# Antibody Fv edits against a DeoR family regulator

The target is a DeoR family transcriptional regulator from a Chloroflexota bacterium.

Target sequence (residues written without a prefix): MNFIHEQFRERTSATDIRRRHLVLDLTSASTPVPIGSVRRISPRMAEAYAGKSDKTIQRDLNELERMDLIERLPKGVQVRRERLRAFLPGRRPA

Starting Fv (heavy chain H:, light chain L:, each numbered sequentially): VH: EVQLVESGGGLVQPGGSLRLSCAASGYTDDYSKIHWVRQAPGKGLEWVGYNWADDGFTNYNEKFKGRFTISSDKSKNTAYLQMNSLRAEDTAVYYCSRLDSRTQDLYWGQGTLVTVSS VL: DIQMTQSPSSLSASVGDRVTITCRASQAISTSLAWYQQKPGKAPKLLIYSASSLQTGVPSRFSGSGSGTDFTLTISSLQPEDFATYYCQEYFSRRYTFGQGTKVEIK

Here is the predicted structure of the unmutated complex.
């Protein structure tokens, strides 16, 4: 939480909130999420991207990658869990 | 099919400048990362840097920062590597590679040779 | 910066041999590691991403393993077309560091 919180501390726009929620909701996926499935990973992501273009998703993913929060792989995107460890309360990697 | 073609290599004297181009055909994607990687003769691969075509964001290997500039021209589907203050150790084949933002496939050009010699 | 060290620097092997190449990162990189094959005069070709995921079109005799700092590329039964130089690359950092390479030569 502290690391993610600091990365978004002065990022309070609607776009910043959407991006924070996106990285949070991606943590639920155990495998890379195909780009075409990003809108559907949670009800709030479906709502947040309603009426928005694929360009908006791509820009969000580019910014999250620049923040070292996700990585892009041949099968899709996934979170960099080592960066998010403090964000996942009480979790220890096995 | 995506094809990447590097050009602009050649012989240049130490202290000189050279601009390399990486032209893509068949696919245009402003959201791709465009990487430059070099390989000195008989040596291994070395990452130079990348550029996001969409907004011009760049990231450089610190070894080259200040001497090399990566940019792109979306209208020409072309990336550039501007190299200044060239030294003998910059002699290498320079590759570009492009990560497709949609499929995450990695494409490479065949490289262009830069020789820095008196 | 993360340093990537491959071992061995070169090896000689016969067709049919099992070949193992190792790569060590100077700090933990999770599974953010790729393996490339390069033949003379050609661009590198991606073999393995995420330490163990086989790229589409790569023969199943290639496999990768490891996490953290120690990684292995294995060729279970070496073929004539496998004589090449192999590179590991970390993509955990924004520096995309390559190992120095391992040349696999025919005996």
């Amino acid at each position: 939480m502290n690391f993610i919180h600091e990365q978004f501390r002065e990022r309070t726009s609607a776009t910043d909130i959407r991006r924070r929620h996106l990285v949070l909701d991606l943590t639920s996926a155990s495998t890379p999420v195909p780009i075409g499935s990003v809108r559907r990973i949670s009800p709030r992501m479906a709502e947040a991207y309603a009426g928005k273009s694929d360009k908006t998703i791509q820009r969000d993913l580019n910014e999250l990658e620049r923040m070292d929060l996700i990585e892009r792989l041949p099968k899709g995107v996934q979170v960099r869990r080592e960066r998010l460890r403090a964000f996942l309360p009480g979790r220890r990697p096995a | 099919e995506v094809q990447l073609v590097e050009s602009g290599g050649g012989l240049v004297q130490p202290g000189g400048s050279l601009r390399l181009s990486c032209a893509a055909s068949g696919y245009t994607d402003d959201y791709s990362k465009i990487h430059w990687v070099r390989q000195a003769p008989g040596k291994g691969l070395e990452w130079v840097g990348y550029n996001w075509a969409d907004d011009g964001f760049t990231n450089y290997n610190e070894k080259f920062k200040g001497r090399f500039t990566i940019s792109s021209d979306k209208s020409k589907n072309t990336a550039y590597l501007q190299m200044n203050s060239l030294r003998a150790e910059d002699t290498a084949v320079y590759y570009c590679s492009r990560l497709d933002s949609r499929t995450q496939d990695l494409y490479w050009g065949q490289g262009t040779l830069v020789t820095v010699s008196s | 910066d993360i340093q990537m060290t491959q071992s061995p620097s070169s090896l000689s092997a016969s067709v049919g041999d099992r070949v193992t190449i190792t790569c060590r990162a100077s700090q933990a990189i999770s599974t953010s590691l790729a393996w490339y094959q390069q033949k003379p005069g050609k661009a590198p070709k991606l073999l393995i991403y995420s330490a163990s995921s086989l790229q589409t079109g790569v023969p199943s005799r290639f496999s990768g393993s490891g996490s953290g700092t120690d990684f292995t590329l294995t060729i279970s039964s070496l073929q004539p077309e496998d004589f090449a130089t192999y590179y590991c690359q970390e993509y955990f950092s924004r520096r995309y560091t390559f190992g120095q390479g391992t040349k696999v030569e025919i005996k």

All structures and outcomes here are computational predictions, not measurements.

## 1. L:F92->L

In CDR-L3, L:F92 packs against E82, and its backbone hydrogen-bonds to R80. Predicted affinity is lower with leucine. The variant cannot be placed reliably, but the smaller side chain may lack the ring's broad packing surface.

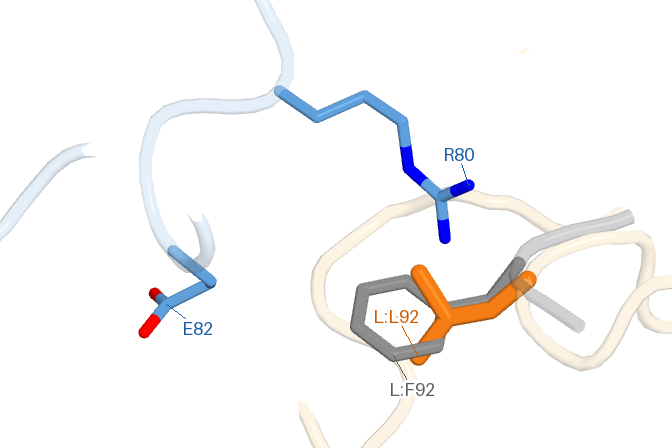
L:F92->L, overlaid on the earlier pose near R80 and E82, with the old side chain gray, the new orange and target residues blue. Here and below, any dashes link polar atoms that lie close in one sampled model; only those that persist from model to model count as bonds in the text.

## 2. H:W52->R/H:D55->K

In CDR-H2, H:W52 lies against the helical residues N62, E65 and R66, while H:D55 forms a salt bridge with R66. The pair is predicted to destabilize the complex severely. No dependable pose emerges, although lysine facing R66 would plausibly turn attraction into repulsion.

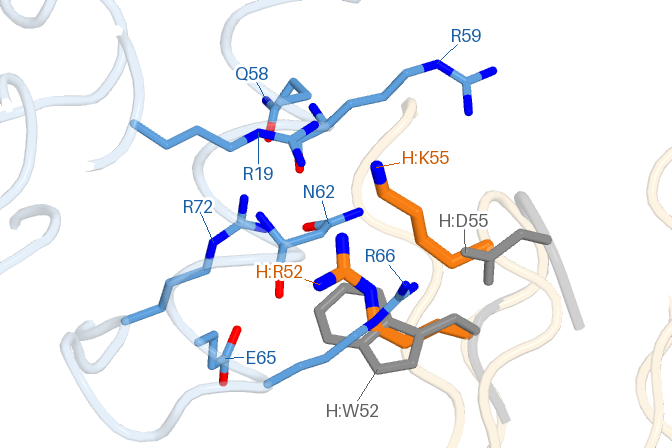
H:W52->R/H:D55->K, overlaid on the earlier pose near R59, N62, E65 and R66.

## 3. H:L99->M/H:Q104->G

Within CDR-H3, H:L99 has no persistent target contact, and H:Q104 rests on L73 and P74. Together the edits are predicted to boost binding greatly, and both enter the working design. H:M99 now packs against R72, L73 and P74, while H:G104 only grazes P74. Removing glutamine may let flexible methionine reach this largely nonpolar patch, though neither edit is tested alone.

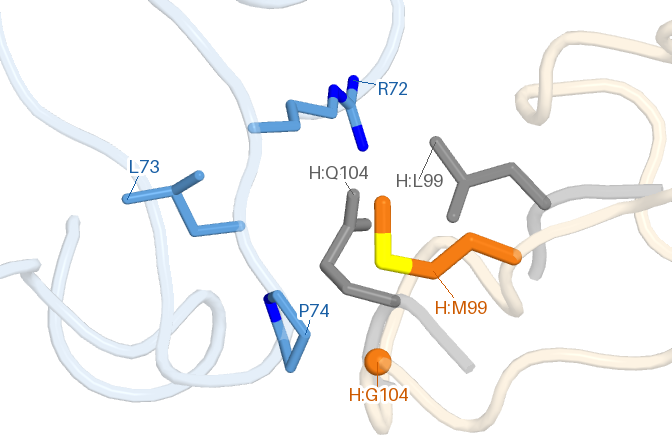
H:L99->M/H:Q104->G beside R72, L73 and P74.

## 4. L:F92->Q

L:F92 still contacts R80 and E82. With glutamine, predicted affinity is much lower. The binding geometry is uncertain, but a flexible polar side chain, like leucine earlier, seems a poor substitute for the ring.

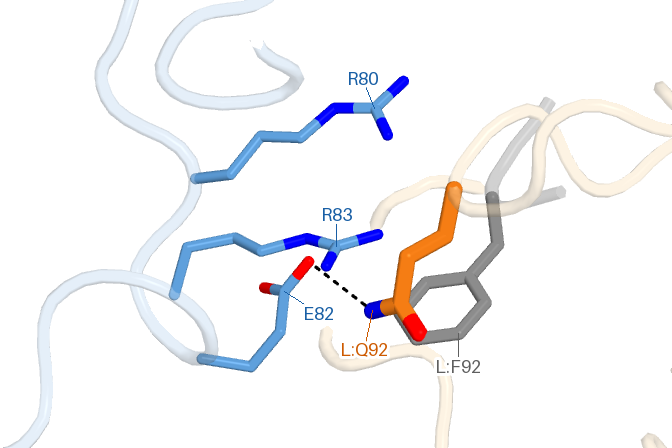
L:F92->Q near R80, E82 and R83.

## 5. H:W52->H/H:D54->W

H:W52 covers N62, E65 and R66, and H:D54 pairs with R59 in the starting complex. These edits are predicted to diminish binding. H:H52 only brushes the same residues, and H:W54 makes slight contact with N62. Reduced packing and removal of the acid facing R59 may both contribute.

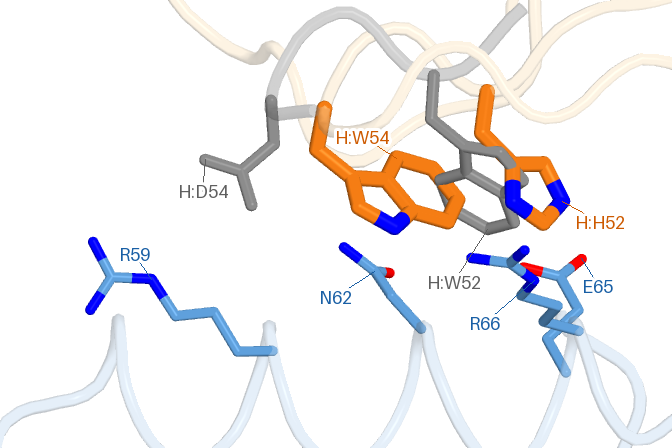
H:W52->H/H:D54->W beside R59, N62, E65 and R66.

## 6. H:Y31->W/L:S30->Y

H:Y31 in CDR-H1 packs against K55, Q58 and R59, with a backbone hydrogen bond to N62. L:S30 in CDR-L1 touches E82. Predicted affinity is far lower for the variant. L:Y30 still meets E82 and H:W52 gains R72, but H:W31 loses R59 and N62, suggesting that the larger ring fits the helix less well.

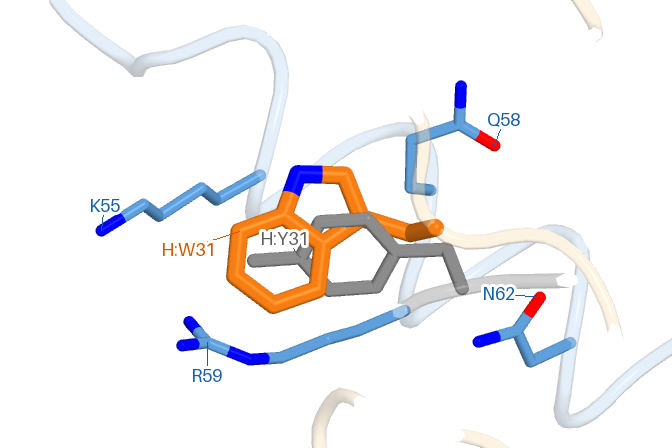
H:Y31->W beside K55, Q58, R59 and N62.

## 7. H:G104->R

H:G104 makes only glancing contact with P74. Arginine is predicted to destabilize the complex strongly. Its placement is unresolved, but a long, charged side chain could crowd the patch that H:M99 occupies.

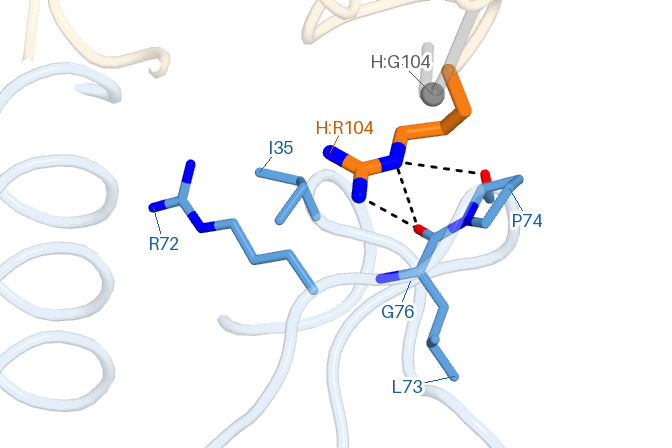
H:G104->R near R72, L73 and P74.

## 8. H:W52->R

H:W52 packs along N62, E65 and R66. On its own, this edit is predicted to boost binding, and it joins the working design. H:R52 packs against N62, hydrogen-bonds to its backbone and forms a salt bridge with E65, apparently outweighing the lost salt bridge between H:D55 and R66. This casts suspicion on H:D55->K in trial 2, although CDR-H3 has since changed.

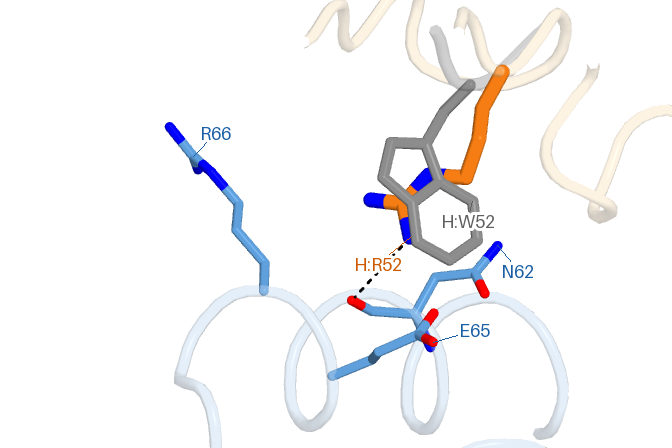
H:W52->R beside N62, E65 and R66.

## 9. H:R102->S/L:F92->M

H:R102 in CDR-H3 lightly touches I35 and Q58, and L:F92 contacts R80 and E82. The combination is predicted to diminish binding sharply. No trustworthy pose is available. Losing the ring fits the earlier results at L:92, but the serine may share responsibility.

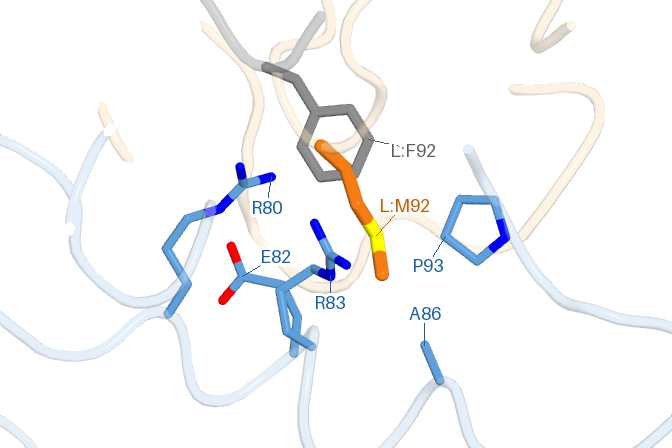
L:F92->M near R80, E82 and R83.

## 10. H:F57->W/L:Y91->H

H:F57 in CDR-H2 rests on R66, and L:Y91 in CDR-L3 on L73. Predicted affinity is higher, so the working design takes both edits. H:W57 spans E65 and R66, while L:H91 hydrogen-bonds to E71. The salt bridge from H:D55 to R66 returns and the H:S101 backbone bonds to Q58, although H:R52 now sits near the like-charged R72. Broader packing and the new polar contact could each help.

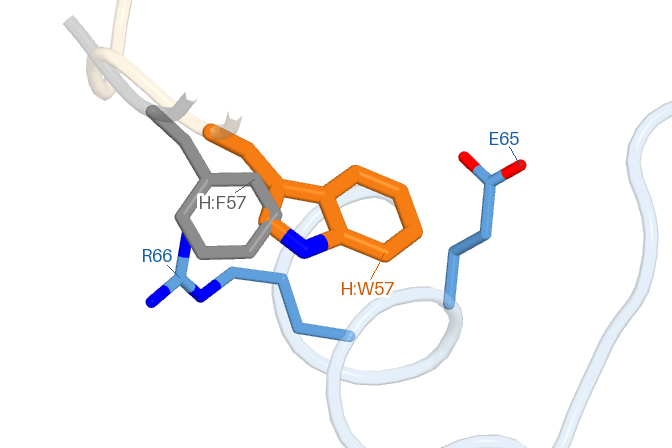
H:F57->W beside E65 and R66.

## 11. L:S32->G/L:F92->W

L:S32 in CDR-L1 now scarcely reaches E71, while L:F92 retains R80 and E82. Predicted affinity is essentially unchanged, and the working design stays as it is. L:G32 makes no lasting contact. L:W92 keeps the backbone bond and packs against both R80 and E82, suggesting room for a larger aromatic ring.

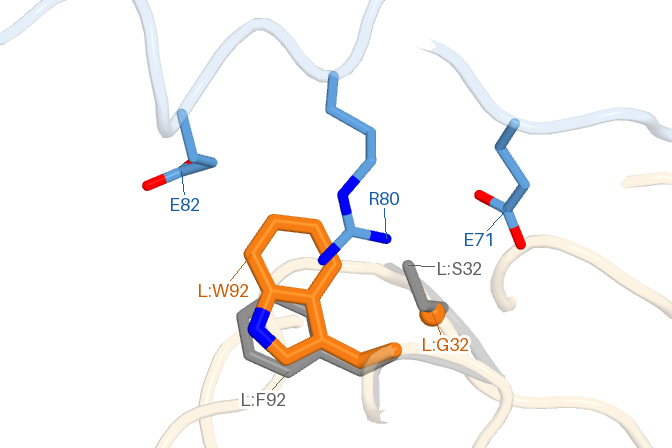
L:S32->G/L:F92->W beside E71, R80 and E82.

## 12. H:D55->E/L:F92->Y

H:D55 pairs with R66, and L:F92 meets R80 and E82. The edits are predicted to destabilize the complex. Both new residues keep those contacts, and L:Y92 adds packing on R80. Elsewhere, the backbone bonds from H:Y31 to N62 and H:S101 to Q58 disappear, as does H:D54 packing on R59. The longer acid may shift the heavy chain along the helix, but its effect is not isolated.

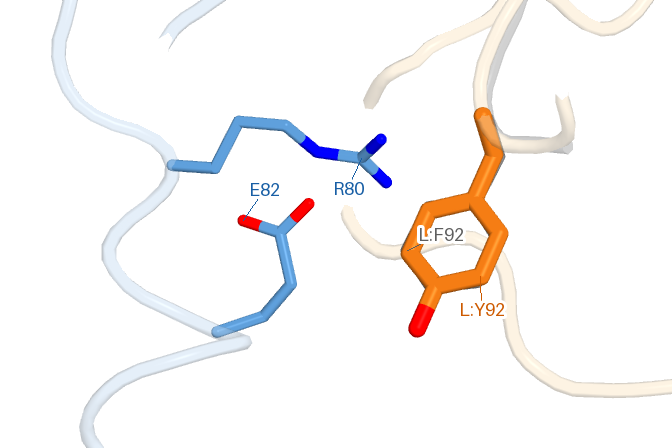
L:F92->Y beside R80 and E82.

## 13. H:R52->S/L:H91->Y

H:R52 engages N62 and E65, and L:H91 bonds to E71. Predicted affinity is much lower after these replacements. The pose is too uncertain to assign contacts. Earlier designs accommodate L:Y91, so suspicion falls mainly on serine, which is short and cannot form a salt bridge with E65.

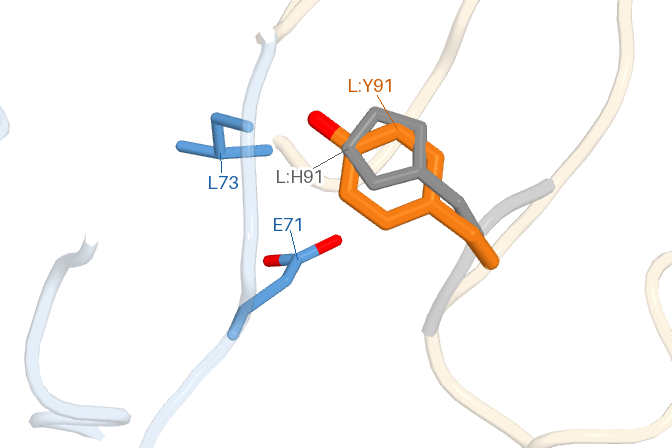
L:H91->Y, overlaid on the earlier pose near E71 and L73.

## 14. H:R52->E/L:A28->L

H:R52 contacts N62 and E65 near R72, whereas L:A28 in CDR-L1 has no stable target contact. This pair is predicted to diminish binding greatly. L:L28 remains unengaged, and H:E52 still bonds to N62 but loses the E65 salt bridge. H:Y31 gives up K55, Q58 and N62 while gaining R72. Placing an acid near E65 probably disturbs the fit.

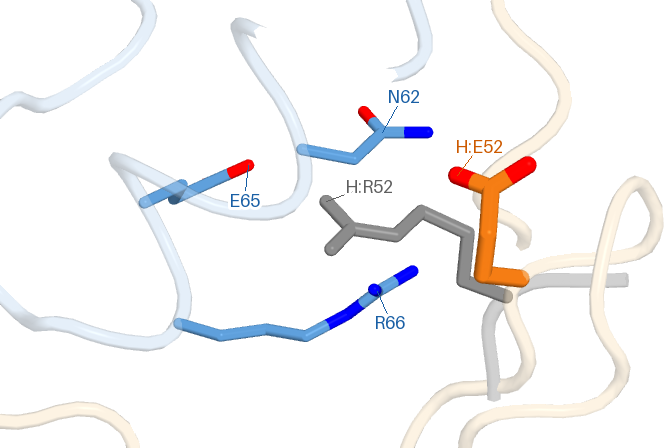
H:R52->E beside N62, E65 and R66.

## 15. H:R52->W

H:R52 hydrogen-bonds to N62 and pairs with E65. Restoring tryptophan is predicted to destabilize the complex. H:W52 packs against N62, E65 and R66 without those polar bonds, and H:W57 loses E65, although L:H91 gains a backbone bond to R80. As in trial 8, arginine's charge and hydrogen bonding appear more valuable here than aromatic bulk.

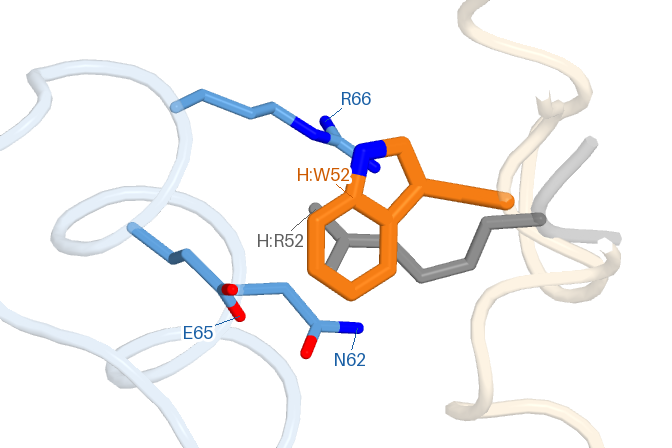
H:R52->W beside N62, E65 and R66.

## Final design and target preferences

The best design comes from trial 10 and carries H:W52->R/H:F57->W/H:L99->M/H:Q104->G/L:Y91->H. Its interface is confidently modelled, and its predicted affinity is far higher than that of the starting Fv.

Final sequence: VH: EVQLVESGGGLVQPGGSLRLSCAASGYTDDYSKIHWVRQAPGKGLEWVGYNRADDGWTNYNEKFKGRFTISSDKSKNTAYLQMNSLRAEDTAVYYCSRMDSRTGDLYWGQGTLVTVSS VL: DIQMTQSPSSLSASVGDRVTITCRASQAISTSLAWYQQKPGKAPKLLIYSASSLQTGVPSRFSGSGSGTDFTLTISSLQPEDFATYYCQEHFSRRYTFGQGTKVEIK

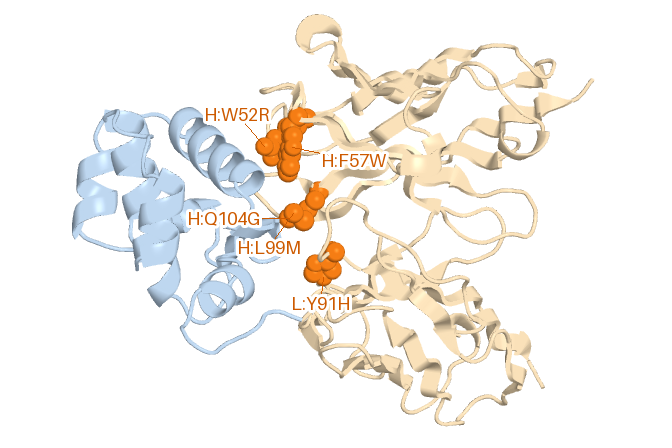
The final complex, with the target pale blue, the binder pale orange and side chains that differ from the start as orange spheres.

Along the target helix, the predictions favor matched charges: arginine at H:52 for E65 and N62, and aspartates at H:54 and H:55 for R59 and R66. H:Y31 and H:W57 add aromatic packing. The patch from R72 to P74 suits flexible, nonpolar H:M99 combined with glycine at H:104. The light chain is best served by an aromatic L:92 near R80 and E82, and the favored design also has L:H91 bonding to E71. H:K33 and L:R94, never edited, form salt bridges with E65 and D68.

The predictions argue against arginine at H:104 and non-aromatic residues at L:92. On the less certain evidence of paired edits, they also disfavor charge reversal at H:52 or H:55, serine or histidine at H:52, and tryptophan at H:31 or H:54.